Fitting a nanobody to the editing protein ProX

A lysine on one strand of ProX, a prolyl-tRNA editing protein from Bacillota, offers a binder both a charged tip and a long, greasy stem. Our starting nanobody meets it with a glutamate and a tryptophan. All the structures and binding effects described here are computed predictions, not laboratory measurements.

The target sequence: MLSKQDIYDLLDKHGIIYAPYAHSAVYTMEEMDALPIPHKELVVKNLFLRDDRKKVYYLVTLPGHKTVSFKMLANRIPSRPLSFASEEKLQELLMLQKGHVTPFGLLNDARQTVVMVFDKSLQGQRVGIHPLENNATVFLALDDLITLLEEHGNPVILCNLDVPLL

The starting nanobody: QLQLVESGGGLVQAGGSMRLSCAASGSISSYWMGWHRQAPGKQRELVAAILGDDTTYDDSVKGRFTISRDNTKNTVYLQMNSLKVEDTAVYYCARYDEWNNNADYWGQGTQVTVSS

Co-folded model of the target and the binder:
């Protein structure tokens, strides 16, 4: 099982520039917003989803205060209707707990079956994500993250996830 | 702290209908809300979830259960039709932060028992 330090070692090995920050464990965006760390506007949220047949699993990453429409996402992948995946499947496929969901979890996906979906609005930006553990946040360029995930073998999709606020 | 209180459970004959309610002590309008159930000896599983007009259902209840909400009353509903013995469980209401797949509040649950 990969650790937070294994993530840092991997980024160093690839010459990837990143900024790590240790903090108390966080489980909500409100807790994250309260932390005394820089660059909080770059922190993204990460959802682990599955189709209605529980056959295909998706990790969806979007700006922290944006809300995803599952109907729109299903149309744009395309996919079958989507729902939240179970905590048991999160642990089975990515070796993560709820509150720990992060794109780095795909490095635990031995079969490279989880589809990575990024909100297109993140293109060309840095993102803040957990290095497998929710007591740290790492800021790095999205392009470097995508390269790392594609080298691991997971499919990566950039998708327009804009949904008007209601 | 937000409180979620489920009601409407009880005993019902197979083929019957029941409506569960989840009253929230604060606003839920901008959050995914969900119903989970836990049968004896089984893990808690998502049954249905809602955000605005966007709904999702487990395959085992699709076409029989309908999730809805009334944001002016801060209440979420689960209409359960064509009930089966297999639907017997404690039903829990949850609010999702949706940040990193976390539900940040849970109700205490309401028992639904479906008899043959």
């Amino acid at each position: 099982m990969l650790s937070k330090q294994d993530i840092y070692d991997l980024l160093d090995k690839h010459g990837i520039i990143y900024a790590p920050y240790a903090h108390s464990a966080v489980y909500t965006m409100e807790e994250m917003d309260a932390l005394p760390i820089p660059h909080k506007e770059l922190v993204v949220k990460n959802l682990f989803l599955r189709d209605d047949r529980k056959k295909v699993y998706y990790l969806v990453t979007l700006p922290g205060h944006k809300t995803v429409s599952f109907k729109m996402l299903a149309n744009r992948i395309p996919s079958r209707p989507l729902s939240f995946a179970s905590e048991e499947k999160l642990q089975e496929l990515l070796m993560l707990q709820k509150g720990h969901v992060t794109p780095f979890g795909l490095l635990n996906d031995a079969r490279q079956t989880v589809v990575m979906v990024f909100d297109k609005s993140l293109q060309g930006q840095r993102v803040g994500i957990h290095p497998l553990e929710n007591n740290a946040t790492v800021f790095l360029a999205l392009d470097d993250l995508i390269t790392l995930l594609e080298e691991h073998g997971n499919p990566v999709i950039l998708c327009n996830l804009d949904v008007p606020l209601l | 702290q937000l409180q979620l209180v489920e009601s409407g459970g009880g005993l019902v004959q197979a083929g019957g209908s029941m409506r569960l309610s989840c009253a929230a002590s604060g606003s839920i309008s901008s959050y995914w809300m969900g119903w989970h159930r836990q049968a004896p000896g089984k893990q808690r599983e998502l049954v249905a979830a809602i955000l605005g007009d966007d709904t999702t259902y487990d395959d085992s209840v699709k076409g029989r259960f309908t999730i809805s909400r009334d944001n002016t009353k801060n209440t979420v509903y689960l209409q359960m039709n064509s009930l089966k013995v297999e639907d017997t469980a404690v039903y829990y209401c949850a609010r999702y932060d949706e940040w990193n797949n976390n539900a940040d509040y849970w109700g205490q649950g309401t028992q639904v028992t479906v008899s043959s």

Numbering runs sequentially along each chain, without an antibody scheme. The lysine is target K45, and its partners are E98 and W99 in the binder's CDR3 loop. CDR1 and CDR2 reach toward target F70, S83 and F84. Each candidate is made from the best design so far, called the parent, and compared with it.

The first candidate carries D54E in CDR2, and the modelled interaction gets stronger. Aspartate already touches target F70 and K71 and hydrogen-bonds to the F70 backbone. Glutamate, one carbon longer, adds bonds to target S69 and the K71 backbone, so extra reach is the likely benefit. This becomes the parent.

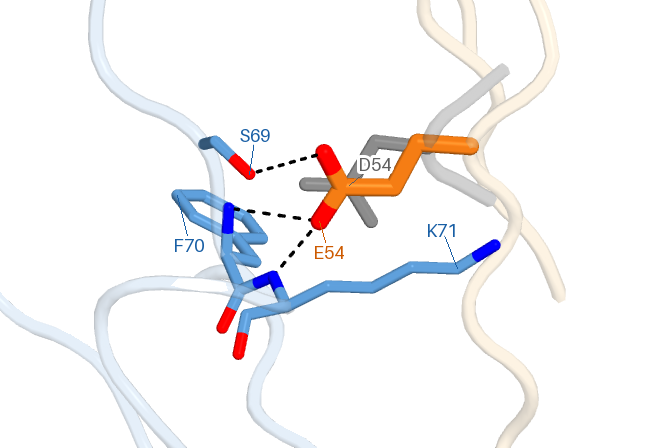
D54E beside target S69, F70 and K71, with the old side chain gray, the new one orange and target residues blue. The close-ups each come from a single predicted structure, whose polar contacts are dashed; the text counts only contacts that most of the models share.

N102D, in CDR3, is predicted to be damaging. The new charge forms a salt bridge with target K98, but the asparagine's hydrogen bond to the target Y27 backbone disappears, and binder W99 loses Y27 too. The salt bridge apparently fails to repay those losses.

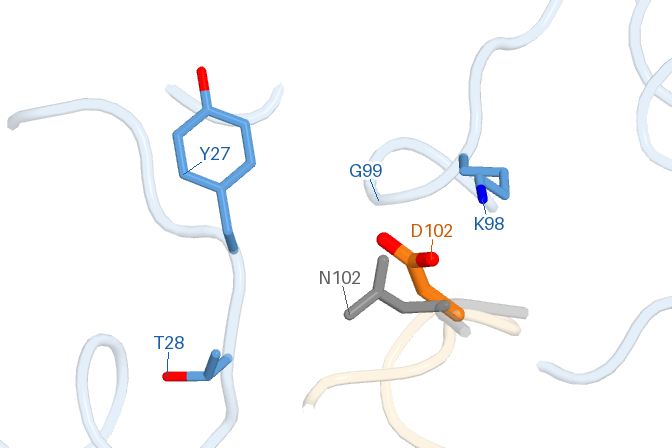
N102D near target Y27, T28, K98 and G99.

With N101W, next door, the modelled interaction weakens. Tryptophan keeps the asparagine's bond to the target F48 backbone and spreads over target F84 through E87. Elsewhere, binder N100 loses its backbone pairing with target N46, and binder D58 its salt bridge to target K54. Making room for the ring may unsettle the wider interface.

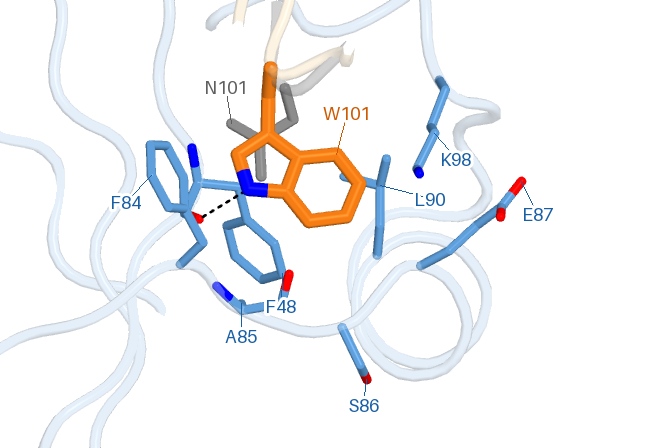
N101W among target F48, F84 through E87, L90 and K98.

E98F, also in CDR3, makes the modelled interaction much stronger. The salt bridge to target K45 goes, but phenylalanine still lies against K45 and L47 and now reaches V68 and F84. These largely nonpolar surroundings probably suit a hydrophobic ring better than a carboxylate, which is costly to take out of water. The parent now carries D54E+E98F.

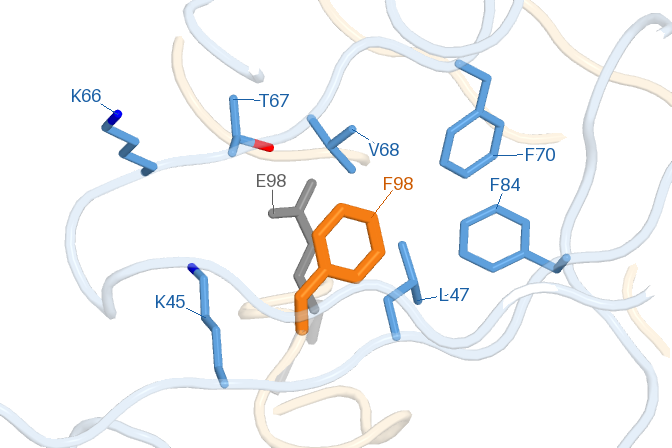
E98F amid target K45, L47, V68, F70 and F84.

The CDR3 pair N100D+N101Q is predicted to be damaging. Binder residue 100 still touches target G99 and V101 but loses its hydrogen bonds to them and to N46 and H130. Glutamine at 101 gains a bond to the target A85 backbone while slipping off L47 and V101. Either mutation could be responsible.

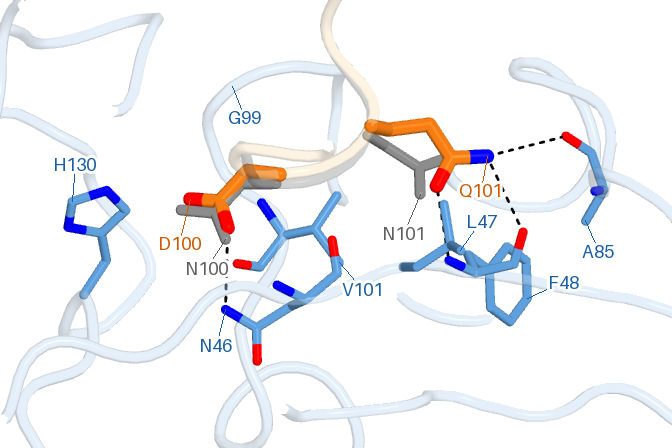
N100D+N101Q with target N46, F48, A85, G99, V101 and H130.

W32Y+L51T changes CDR1 and CDR2 together, and the modelled interaction gets far weaker. Tyrosine touches target F70 and F84 but lacks the tryptophan's bond to the V68 backbone. Threonine gives up the leucine's contact with target L166 and finds no stable replacement. The effects cannot be separated.

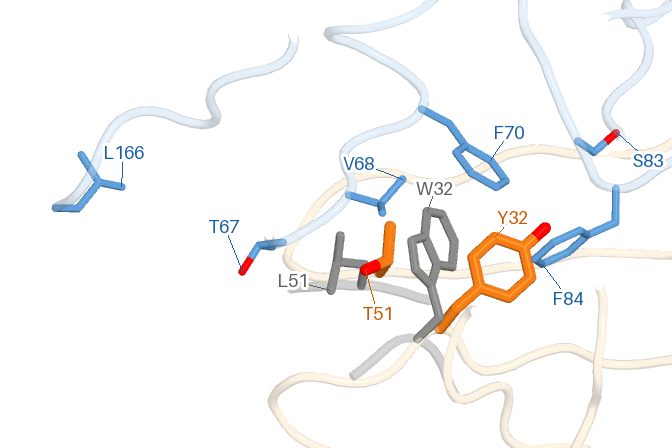
W32Y+L51T near target V68, F70, F84 and L166.

E54D restores the original CDR2 residue and weakens the modelled interaction. Aspartate bonds to the backbone of target F70 and K71, as glutamate does, but loses S69. That supports the idea that reaching the serine matters.

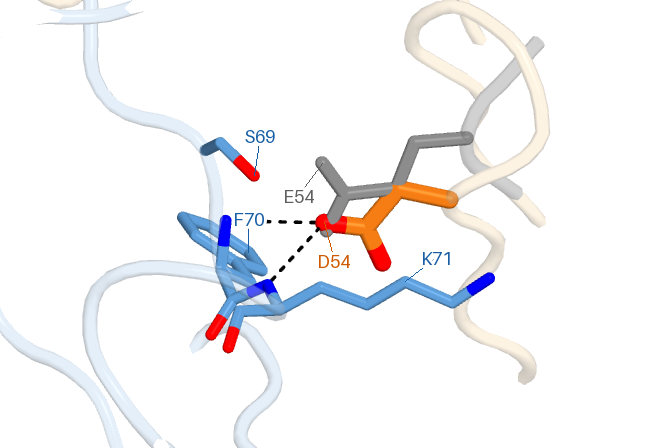
E54D beside target S69, F70 and K71.

At the same position, E54G is predicted to be severely damaging. Glycine has no side chain to replace the glutamate's bonds to target S69, F70 and K71, and it may loosen the loop. No reliable arrangement of the complex emerges, so the new contacts are unknown.

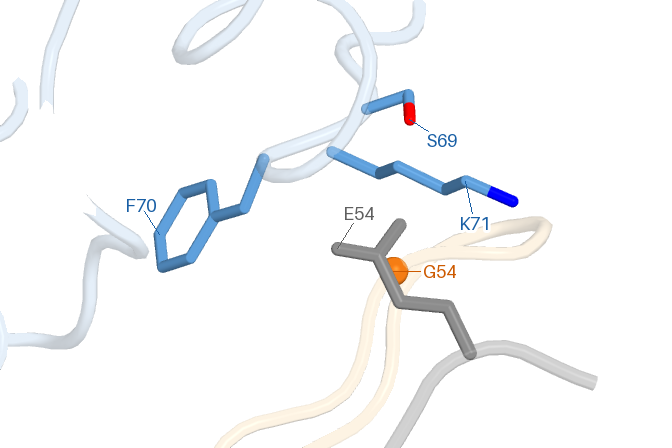
The E54G site with target S69, F70 and K71.

Combining F98Y+N102D in CDR3 leaves the modelled interaction much weaker. Of the phenylalanine's target partners, K45, L47, V68 and F84, tyrosine keeps only L47, while aspartate again drops the bond to target Y27. A hydroxyl may fit this greasy patch poorly, although N102D hurt an earlier parent and could share the blame.

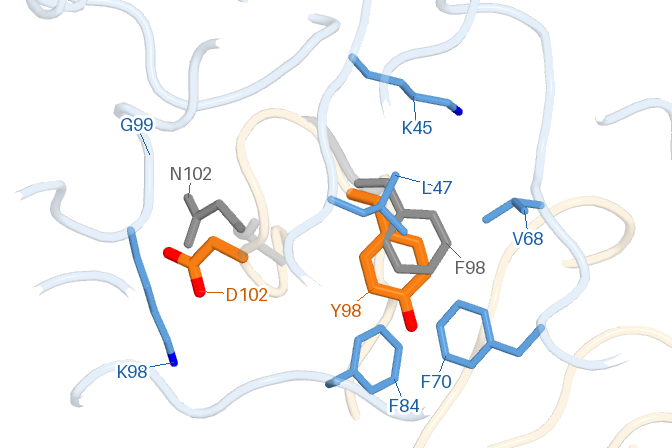
F98Y+N102D among target K45, L47, V68, F84 and K98.

The next candidate, E54D+W99R, is predicted to be highly damaging, and it cannot be placed on the target with confidence. In the parent, binder W99 rests against a broad surface including target Y27, M29, M32 and K45. E54D alone costs less, so arginine probably adds harm, perhaps by bringing positive charge near the methionines and lysine.

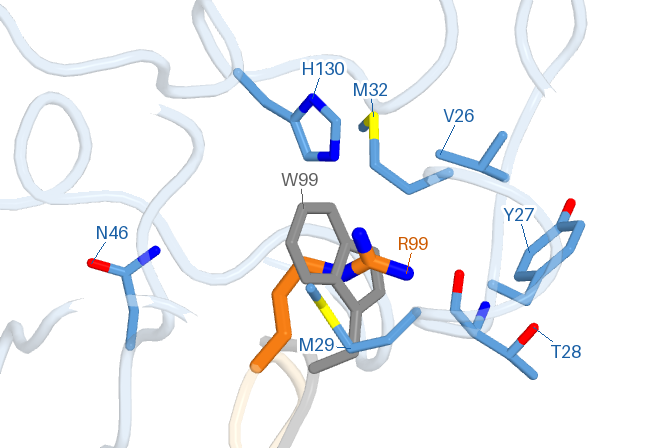
W99R near target V26 through M29, M32, N46 and H130.

With T56D+W99L, spanning CDR2 and CDR3, the modelled interaction gets stronger. Aspartate keeps the threonine's hydrogen bond to target S83 and adds a bond to the F84 backbone. Leucine covers less than tryptophan, retaining target T28 and M29, while the binder backbone at 98 and 99 now bonds to target N46. Neither mutation is tested alone, so neither can claim the gain. Both join the parent.

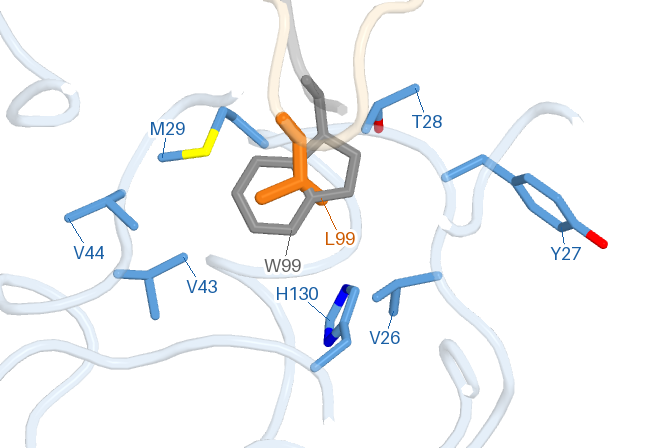
W99L near target V26 through M29, V43, V44 and H130.

Back in CDR2, E54L weakens the modelled interaction sharply, leaving no trustworthy geometry to inspect. Leucine has roughly the bulk of glutamate, but its side chain cannot hydrogen-bond to target S69 or the adjoining backbone. Size alone seems insufficient here.

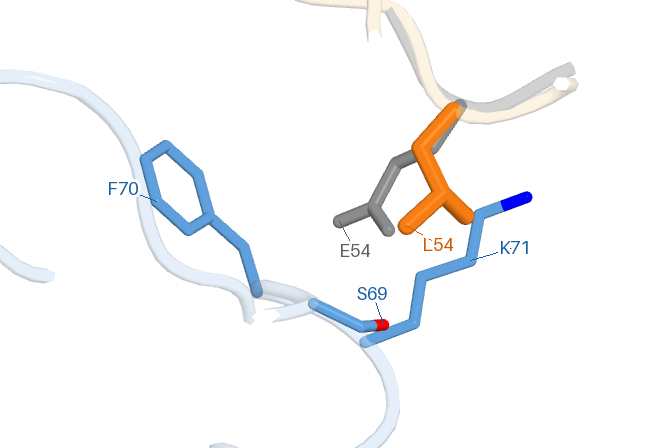
E54L laid onto the parent's pose, beside target S69, F70 and K71.

The CDR3 mutation N101S is predicted to be damaging. Asparagine at this position bonds to the backbone of target N46 and F48 and nestles against L47, F48 and V101. Serine retains only the V101 contact, probably because it is too short to span the site.

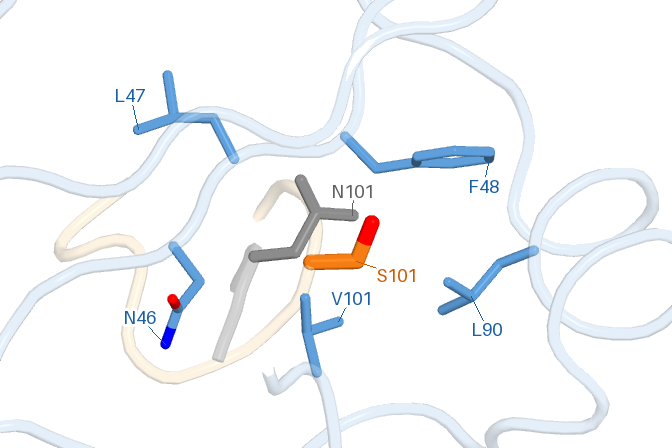
N101S with target N46, L47, F48, L90 and V101.

For E54T+F98E, the modelled interaction is far weaker, and no dependable structure results. The pair removes both the glutamate that reaches target S69 and the ring that lies against target K45, L47 and F84. Earlier candidates suggest that both losses matter, though their shares are unknown.

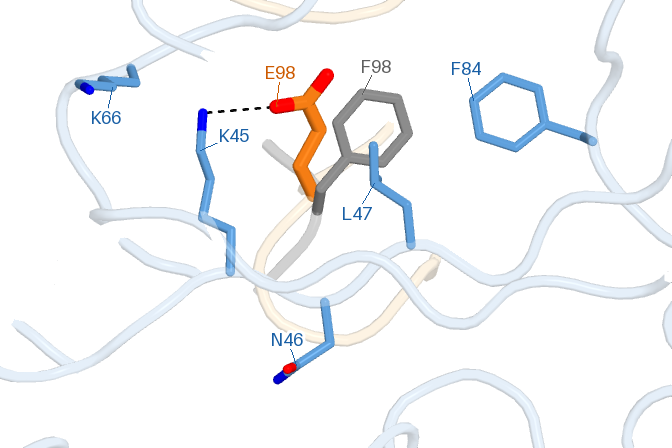
F98E near target K45, N46, L47, K66 and F84.

D56E+A103T, in CDR2 and CDR3, is predicted to be damaging. Glutamate still bonds to target S83 but leaves F84 and its backbone, touching F70 instead. Binder residue 103 only grazes the target in either form. Excess length at 56 is a plausible cause, though the pair does not isolate it.

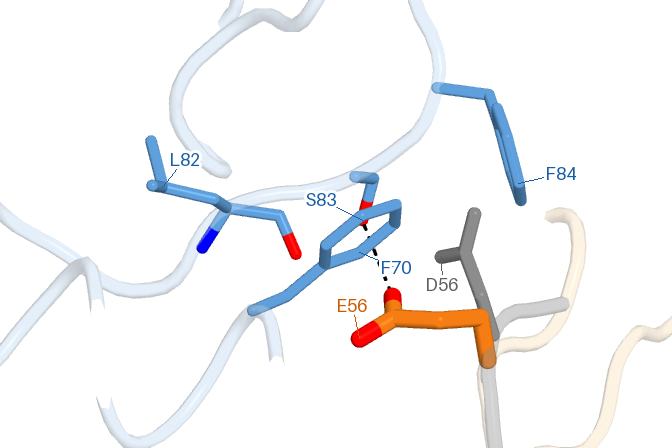
D56E beside target F70, L82, S83 and F84.

N101E puts an acid in CDR3, and the modelled interaction gets weaker. Glutamate preserves the asparagine's contacts with target N46, L47, F48 and V101. Elsewhere, binder L51 leaves target L166 and binder N100 gains a bond to the target V26 backbone. These contacts offer no clear explanation.

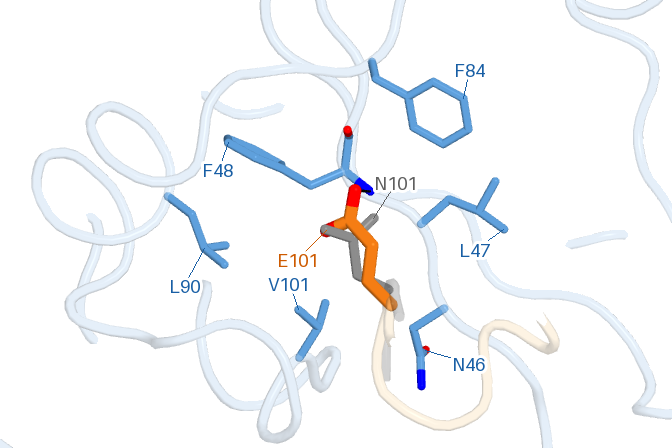
N101E among target N46, L47, F48, F84, L90 and V101.

The best design overall is D54E+T56D+E98F+W99L. Its modelled interaction is much stronger than that of the starting nanobody, and its interface is predicted with confidence.

Its sequence: QLQLVESGGGLVQAGGSMRLSCAASGSISSYWMGWHRQAPGKQRELVAAILGDETDYDDSVKGRFTISRDNTKNTVYLQMNSLKVEDTAVYYCARYDFLNNNADYWGQGTQVTVSS

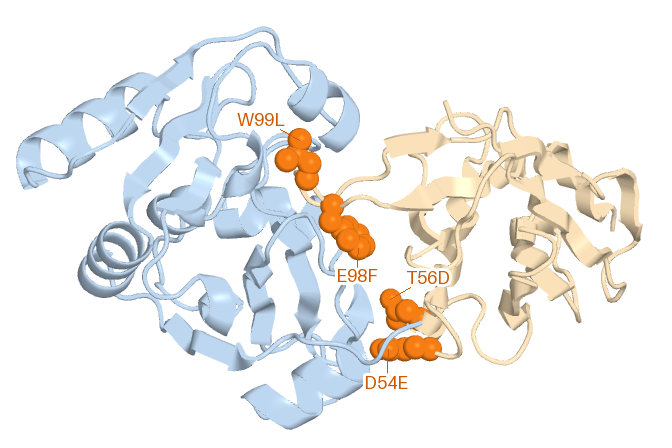
The final complex, with the target pale blue, the binder pale orange and side chains that differ from the start as orange spheres.

Against ProX, the predictions favor a hydrophobic center flanked by well-placed hydrogen bonds, many to the target's backbone. The clearest preferences are phenylalanine at binder position 98, against target K45, L47 and F84, and glutamate at binder position 54, long and polar enough to reach target S69 and the backbone of F70 and K71. Asparagine is favored at binder positions 101 and 102, bonding to the backbone of target F48 and Y27 respectively.

Other preferences rest on paired mutations. Binder D56, beside target S83 and F84, is favored together with binder L99, beside target T28 and M29. Binder W32, L51 and N100 look worth keeping.

The predictions argue against a shorter or nonpolar side chain at binder position 54, an acid at 98 or 102, and tryptophan, serine or glutamate at 101. Tyrosine at 98 and arginine at 99 also look unfavorable, with less certainty. A nearby target lysine is not reason enough to place an acid: at both K45 and K98, the design without the salt bridge is predicted to bind better.